Side-chain replacements in a minibinder against CbiX

The target was the cobalamin biosynthesis protein CbiX from Thermoanaerobacteraceae.

Target sequence: MGKGLLIIAHGSRVEETREAVYQVINKIKSFKIYKDVKAGFMEFNQPDISTSIREFVKEGIYDIIAVPMFLFEGNHVLHDIPEVFGKEKEKYPALKIKFAKSIGYDDRIVDIMLERAKEVE

Starting binder sequence: GESEENYTPEEQFYRDELIRFLLRRARRNGGSKSLLAMAAAVEEGEFPPEFVKKMFLSMAAEARRQ

Computed backbone of the complex, before any changes:
Amino acid sequence: MGKGLLIIAHGSRVEETREAVYQVINKIKSFKIYKDVKAGFMEFNQPDISTSIREFVKEGIYDIIAVPMFLFEGNHVLHDIPEVFGKEKEKYPALKIKFAKSIGYDDRIVDIMLERAKEVE
Amino acid sequence: GESEENYTPEEQFYRDELIRFLLRRARRNGGSKSLLAMAAAVEEGEFPPEFVKKMFLSMAAEARRQ
């Protein structure tokens, strides 16, 4: 009855990008809000989105909140993510996957950017 | 709650258009079950309304180029 949280990231050949995703995941896990928290990468990294959804299913988690860890949705996000969700829901009809808005604009992003600018002044 | 599941008239328009688009594409692709599941997911409110609009506009634009 607990929900799974799926953090969707673009992925990168640069290891620091993957590490940053897991820093976020580990911090969220420490709040103990969700039954489990997993990464799902669109490209380059493991696990991919399908793999993470299937691992949730193996854990008995069928209610999933998917949150994209990017500022905006590009065209491949608009096509690829719904396609993956459709295929997994066909295989596991009990899946309920709610996809959240991207980060987009948020006052907290402005604060981060100003802090980073100060670091090199 | 999940207040974004109540749609404005514009949001309802894009939701309905996307569902129709996905269902038509599923029929043309031999009754693709993944496209049907995607349409059901849109109908069940599993995507934010702004995403639904962008998804439809992107898919419709792609179809016109082909």
């Amino acid at each position: 009855m607990g929900k799974g949280l799926l953090i969707i990231a673009h992925g990168s050949r640069v290891e620091e990008t993957r590490e940053a995703v897991y820093q976020v995941i580990n911090k969220i896990k420490s709040f103990k809000i969700y039954k489990d928290v997993k990464a799902g990468f669109m490209e380059f990294n493991q696990p991919d989105i399908s793999t993470s959804i299937r691992e949730f299913v193996k854990e008995g988690i069928y209610d999933i909140i998917a949150v994209p860890m990017f500022l905006f949705e590009g065209n491949h996000v608009l096509h690829d993510i719904p396609e993956v969700f459709g295929k997994e829901k066909e295989k596991y009809p009990a899946l309920k996957i709610k996809f959240a808005k991207s980060i987009g604009y948020d006052d907290r992003i402005v604060d981060i950017m100003l802090e980073r600018a100060k670091e090199v002044e | 709650g999940e207040s974004e599941e109540n749609y404005t008239p514009e949001e309802q328009f894009y939701r309905d258009e996307l569902i129709r688009f996905l269902l038509r594409r599923a029929r043309r692709n031999g009754g693709s079950k993944s496209l049907l599941a995607m349409a059901a997911a849109v109908e069940e409110g599993e995507f934010p309304p702004e995403f639904v609009k962008k998804m439809f506009l992107s898919m419709a634009a792609e179809a016109r180029r082909q």

All structures and binding effects described here came from computed models of the complex, not from measurement.

1. Ala37Val versus the starting binder came out about equivalent in predicted binding. In the binder's second helix, Ala37 had rested against target Gly86, and valine kept that contact while reaching target Lys89 and Glu90. There seemed to be room for a branched side chain but little reward for filling it, so the starting binder remained the parent sequence.

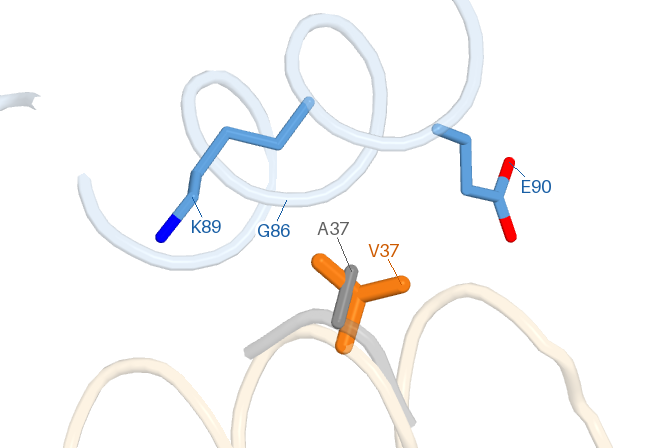
Ala37Val beside target Gly86, Lys89 and Glu90, with the old side chain in gray, the new one in orange and target residues in blue. In every panel, a dashed line is a polar contact in that particular model; a bond that most other predictions lack is treated as absent in the text.

2. In the Phe47Tyr variant, the binder's predicted hold on the target was stronger. Both rings, projecting from the loop between the second and third helices, lay against target Pro82, Phe85 and Phe99. Nearby, binder Glu44 switched its salt bridge from target Lys89 to Lys96, and binder Glu46 gained a hydrogen bond to the backbone of target Ile97. The ring's own contacts did not explain the gain, which may have been indirect. Tyr47 was carried forward.

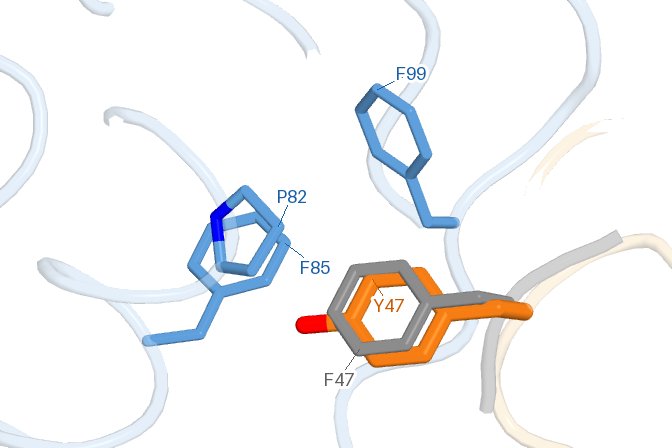
Phe47Tyr with target Pro82, Phe85 and Phe99.

3. Glu46Trp + Ser58Thr raised the predicted affinity. In the loop, tryptophan gave up the glutamate's salt bridge to target Lys89 and hydrogen bond to Ile97, but spread across target Phe85, Lys89, Leu95, Lys96 and Ile97, keeping the backbone hydrogen bond to target Phe99. In the third helix, Thr58 lost the serine's hydrogen bonds to target Asn75 and His79. Binder Ala37 now met target Glu90, while target Lys89 gained contact with binder Ala40 and recovered its bridge to binder Glu44. Burying the broad indole was the likelier benefit, though this trial did not separate the replacements. Both were kept.

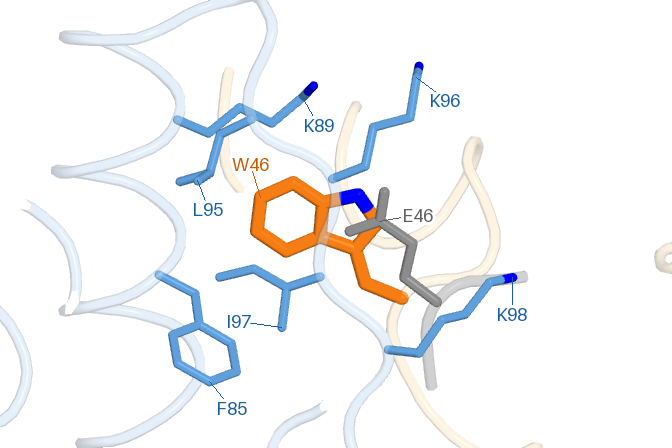
Glu46Trp among target Phe85, Lys89 and Leu95 through Lys98.

4. After Lys33Pro + Ala40Gly + Lys54Ile, the modelled interface was plausibly far less stable. Binder Pro33 still touched target Glu90, but Gly40 only grazed target Lys89, and Ile54 stayed against target Leu78 without the lysine's salt bridge to Glu73. Binder Phe51 also left target Pro82, and binder Glu62 lost its hydrogen bond to target His79. Proline and glycine could both have unsettled the second helix, so the missing charge in the third was only one suspect. None was kept.

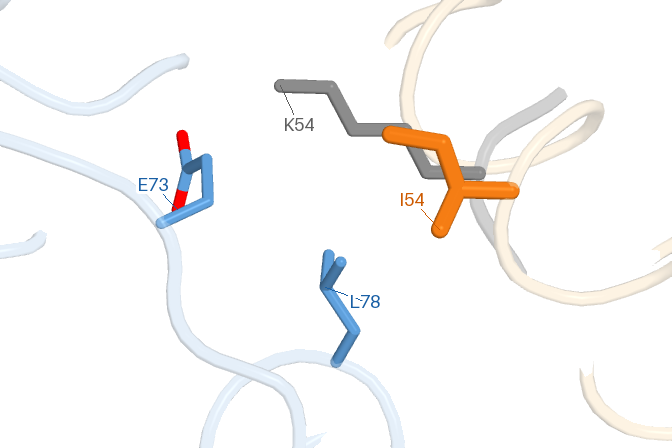
Lys54Ile beside target Glu73 and Leu78.

5. With Gly45Ser + Trp46Pro + Phe51Tyr built in, the binder was predicted to be a far looser partner. It could not be placed reliably, leaving only the old contacts as evidence. The backbone of binder Gly45 had bonded to target Lys98, and binder Phe51 had covered target Glu73, Leu78, Pro82 and Phe99. Proline at 46 lacked both the indole and an amide hydrogen, which may have disrupted the loop's packing and its backbone pairing with target Phe99. The parent sequence stood.

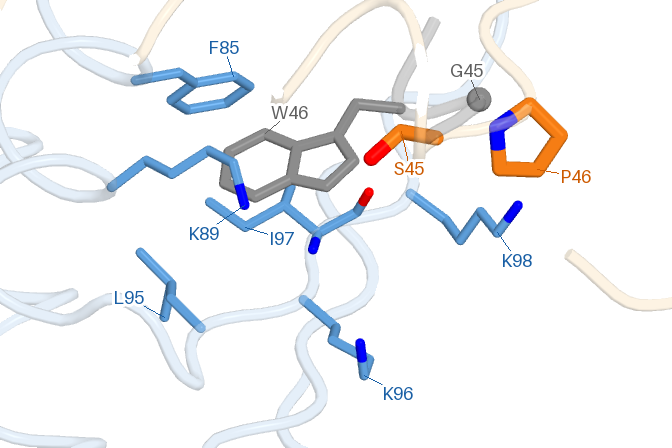
Trp46Pro and Gly45Ser laid onto the parent's pose, with target Phe85, Lys89 and Leu95 through Lys98.

6. Trp46Tyr, set against the parent sequence, gave far weaker predicted binding. No dependable arrangement of the complex emerged. Since this was the only change, an aromatic ring at this loop position was evidently not sufficient; the smaller, more polar phenol probably could not match the indole's coverage of target Phe85, Leu95 and Ile97. Trp46 stayed.

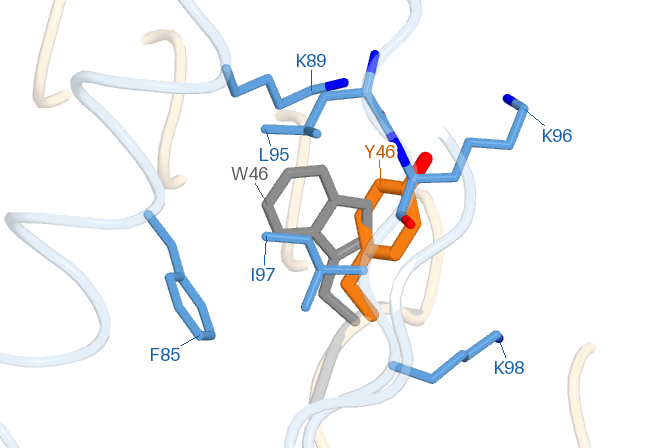
Trp46Tyr laid onto the parent's pose, with target Phe85, Lys89 and Leu95 through Lys98.

7. In the Lys33Arg + Glu44Asp + Phe51Val variant, the computed hold on the target was far weaker. Binder Arg33 added a salt bridge to target Glu90, and Asp44 preserved the one to target Lys89. Val51, in the third helix, reached only target Glu73, abandoning Leu78, Pro82 and Phe99. Binder Met55 picked up target Leu78, but binder Ala37 lost target Glu90 and binder Glu62 its bond to target His79. Removing the ring from a hydrophobic patch seemed the likeliest cost, although it was not tested alone. All three were dropped.

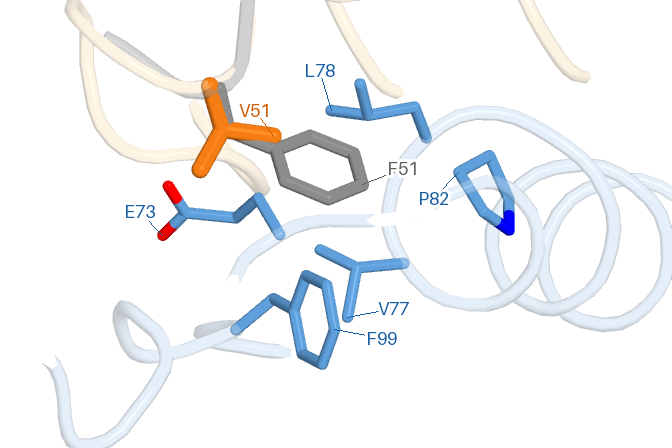
Phe51Val with target Glu73, Val77, Leu78, Pro82 and Phe99.

8. Ser34Glu + Glu44Arg sharply lowered the predicted affinity, and the binder's position became uncertain. Both sites lay in the second helix, where Ser34 had merely brushed target Gly86, Lys87 and Glu90, and Glu44 had paired with target Lys89. Arginine would have set one positive charge against another, while the new glutamate might have been unwelcome near target Glu90. Neither was retained.

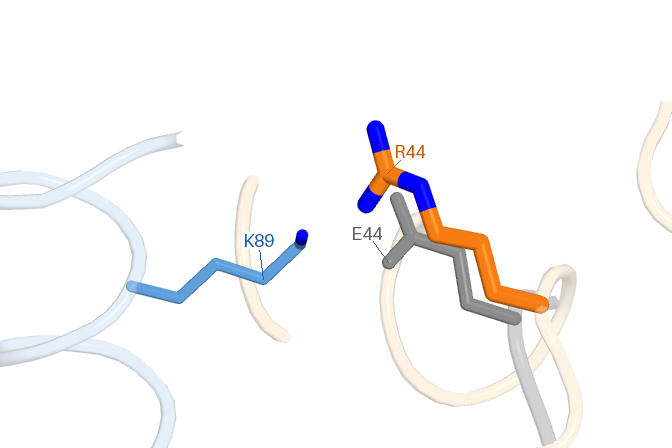
Glu44Arg from the double variant, laid onto the parent's pose beside target Lys89.

9. The modelled interface after Glu44Arg alone was plausibly far less stable, again with no trustworthy placement. The change at binder position 34 had therefore not been needed for a large loss. Turning the salt bridge with target Lys89 into a repulsion was the simplest reading, and the parent sequence kept Glu44.

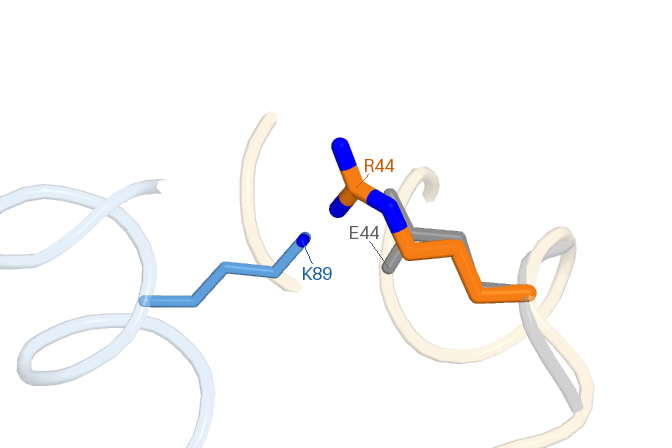
Glu44Arg alone, laid onto the parent's pose beside target Lys89.

10. Introducing Glu2Asp + Pro48Glu + Met59Arg gave the target a tighter predicted partner. Binder residue 2 made no lasting contact in either form. Loop residue Pro48 had lain against target Phe99, Ala100 and Lys101, whereas glutamate only skimmed Phe99. In the third helix, Met59 had scarcely reached the target, but arginine lay against target His79 and hydrogen-bonded to the backbone of Leu78, while binder Thr58 gained a bond to that histidine. The long hydrogen-bond donor looked like the useful change, but all three entered the parent sequence together.

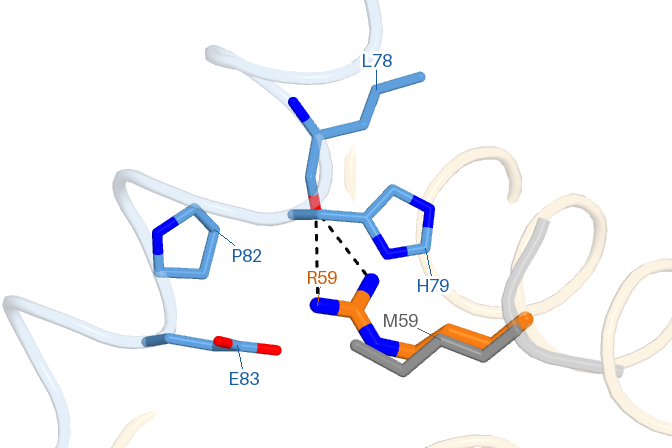
Met59Arg with target Leu78, His79, Pro82 and Glu83.

11. Glu44Lys versus the new parent sequence was far weaker in predicted binding. The complex could be modelled, and it showed binder Lys44 hardly meeting target Lys89, with the salt bridge gone. Together with the arginine result, this suggested that the end of the second helix needed to complement the target lysine's charge. Glu44 was retained.

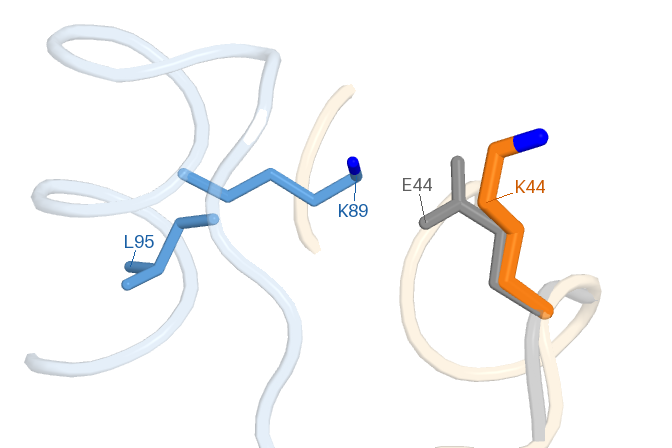
Glu44Lys near target Lys89 and Leu95.

12. In the Glu62Lys variant, the binder's expected hold was essentially unchanged. Glu62, late in the third helix, had made only glancing contact with target Asn75 and His79, and lysine formed a hydrogen bond to that asparagine. At the rim of an interface, such a bond may do little more than replace one to water. The replacement was not adopted.

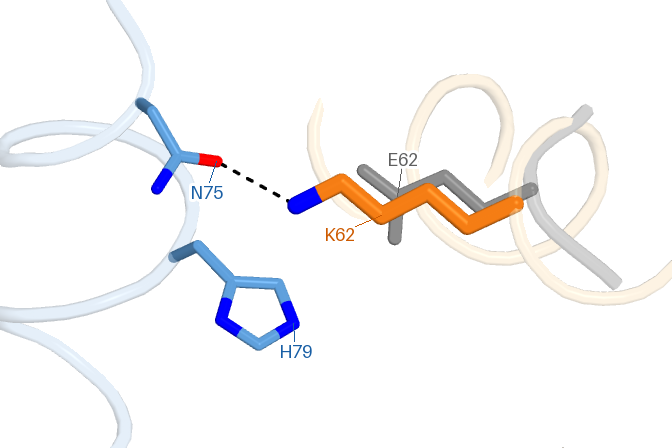
Glu62Lys near target Asn75 and His79.

13. Ser34Asp + Trp46Glu greatly reduced the computed affinity and left no convincing binding mode. Binder Ser34 had touched target Lys87, a seemingly reasonable neighbour for aspartate, although aspartate is a poor helix former. Stripping the loop's indole from the surface around target Phe85, Leu95 and Ile97 was probably the greater cost, but the two effects could not be separated. The parent sequence was unchanged.

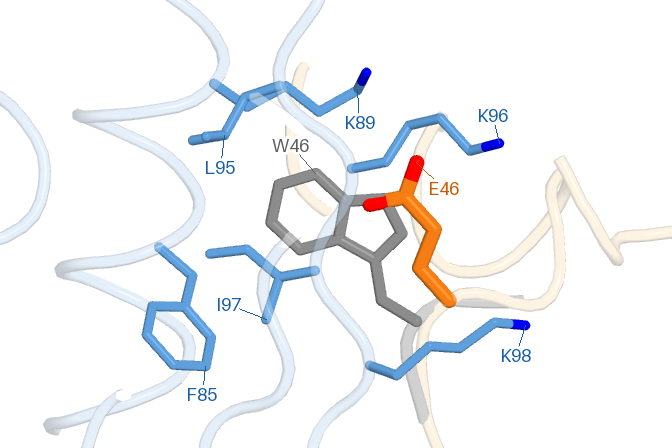
Trp46Glu laid onto the parent's pose, with target Phe85, Lys89 and Leu95 through Lys98.

14. After Trp46Glu + Thr58Ser + Arg59Met, the predicted interface was plausibly far less stable, and its geometry was unresolved. These reversions removed the indole along with the binder side chains that had bonded to target His79 and the Leu78 backbone. The variant differed from that of trial 2 only by Glu2Asp + Pro48Glu, hinting that this pair offered little on its own and might even have carried a cost. The reversions were discarded.

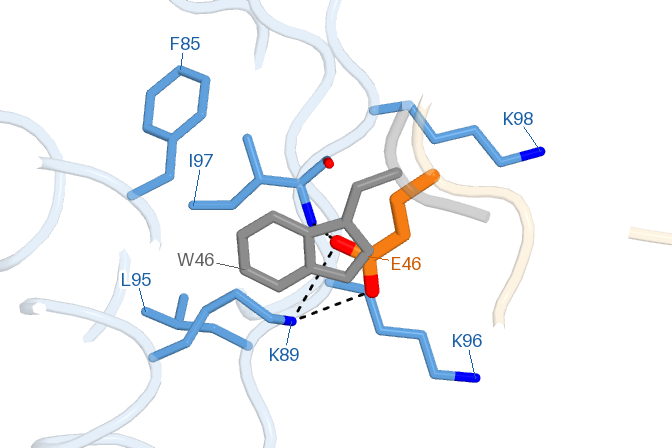
Trp46Glu with target Phe85, Lys89 and Leu95 through Lys98.

15. With Trp46Tyr built into the current parent sequence, the binder was again predicted to be a far looser partner. This time the contacts could be read. Tyrosine lay against target Phe85, Lys89, Lys96 and Ile97 and kept the backbone pairing with Phe99, but exchanged packing against target Leu95 for a hydrogen bond to its backbone. That polar contact apparently could not repay the loss of the indole's wider nonpolar face. Trp46 stayed.

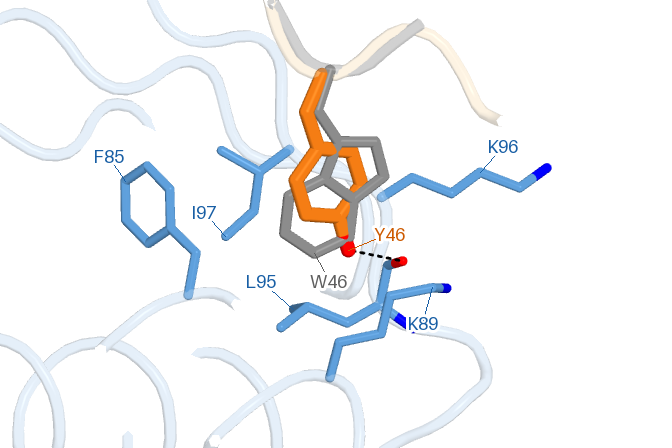
Trp46Tyr among target Phe85, Lys89, Leu95, Lys96 and Ile97.

16. In the Phe51Tyr + Arg59Glu + Glu62Arg variant, the modelled hold was far weaker. Along the third helix, Tyr51 bonded to the backbone of target Val77 but no longer packed against Val77 or Pro82. Binder Glu59 bonded to target His79 instead of the Leu78 backbone; binder Arg62 leaned on that histidine, and binder Thr58 lost its bond to it. A new salt bridge from binder Glu50 to target Lys101 did not compensate. Either the hydroxyl in a nonpolar patch or the rearrangement around the histidine could have been responsible, and nothing was kept.

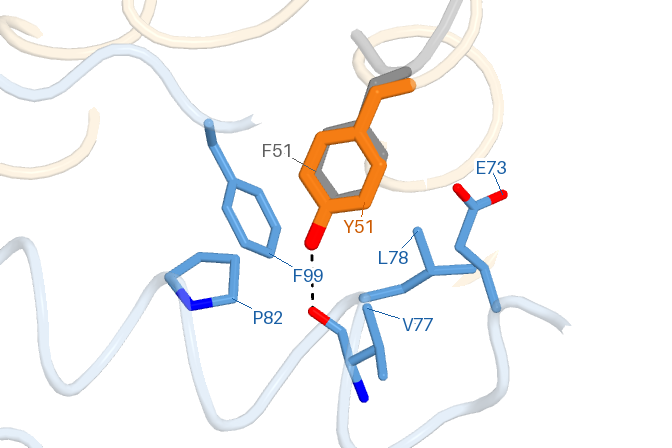
Phe51Tyr with target Glu73, Val77, Leu78, Pro82 and Phe99.

17. Arg25Lys + Tyr47Trp + Met55Ile lowered the predicted affinity. In the first helix, Lys25 lost the arginine's salt bridge to target Glu83. Binder Trp47 met the same residues as tyrosine, and Ile55 added target Leu78 to its contact with Pro82. Binder Ser34, Glu50 and Phe51 made new contacts, but binder Ala37, Met38 and Phe51 came away from target Gly86, Glu83 and Pro82, respectively. The bulkier ring may have shifted the binder along the target helix, or the lost bridge may have mattered more. The parent sequence stood.

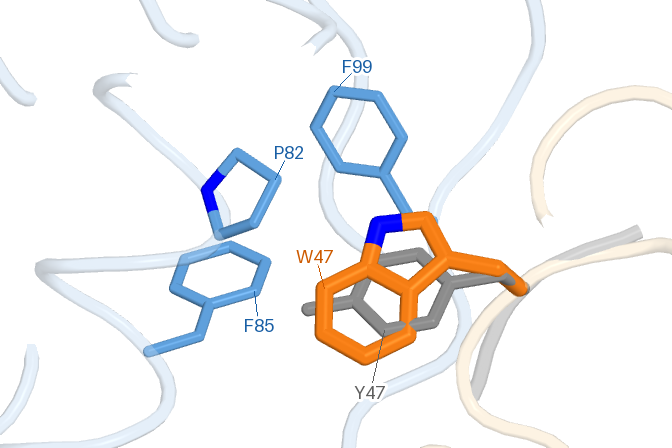
Tyr47Trp with target Pro82, Phe85 and Phe99.

18. Arg59Ile left the modelled interface plausibly less stable. Isoleucine only grazed target His79 and could not donate the arginine's hydrogen bond to the backbone of target Leu78; binder Thr58 also lost its bond to the histidine. This single replacement supported the idea that arginine's reach and hydrogen bonding had helped in trial 10. Arg59 was kept.

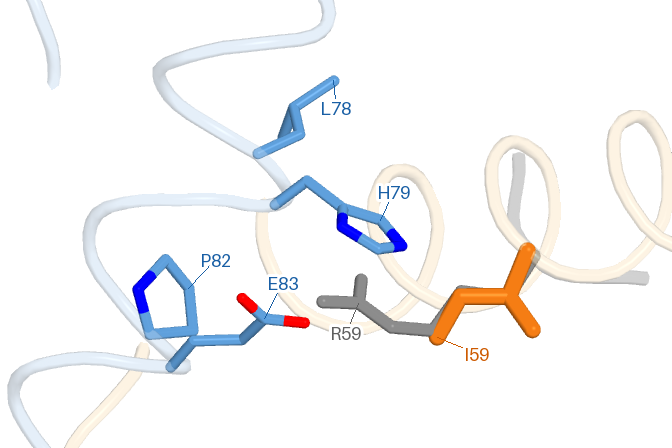
Arg59Ile with target Leu78, His79, Pro82 and Glu83.

The best design was the one from trial 10, carrying Glu2Asp + Glu46Trp + Phe47Tyr + Pro48Glu + Ser58Thr + Met59Arg, and its predicted binding was far better than that of the starting binder.

Final sequence: GDSEENYTPEEQFYRDELIRFLLRRARRNGGSKSLLAMAAAVEEGWYEPEFVKKMFLTRAAEARRQ

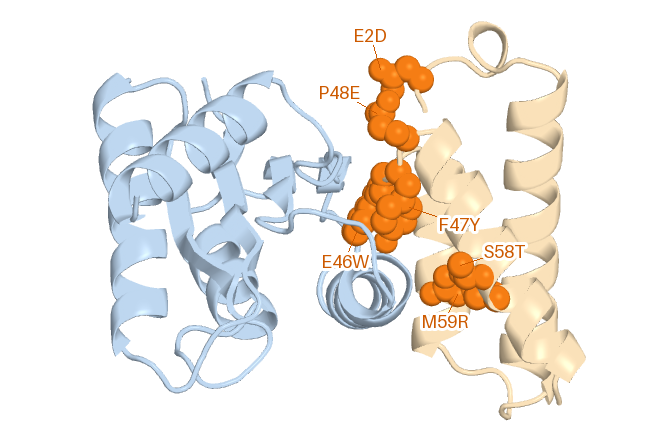
The whole final complex, with the target in pale blue, the binder in pale orange and side chains that differ from the start as orange spheres.

The predictions favored an aromatic core on the binder: tryptophan at 46, spanning target Phe85, Leu95 and Ile97 with its backbone paired to Phe99; tyrosine at 47, over target Pro82, Phe85 and Phe99; and phenylalanine at 51, against target Val77, Leu78, Pro82 and Phe99. Around that core they favored an acidic residue at binder position 44, facing target Lys89, and arginine at 59, reaching the backbone of target Leu78 while binder Thr58 bonded to target His79. The salt bridges from binder Arg25 and Lys54 to target Glu83 and Glu73 also seemed worth preserving, although those binder positions, like 51 and 58, were only changed alongside others.

The clearest things to avoid in the binder were a positive charge at 44, a smaller side chain at 46, even an aromatic one, and a nonpolar residue at 59. Valine or tyrosine at 51 and helix-breaking residues in the second helix were suspect on less direct evidence. Extra contacts from positions 37 and 62 brought no clear predicted gain.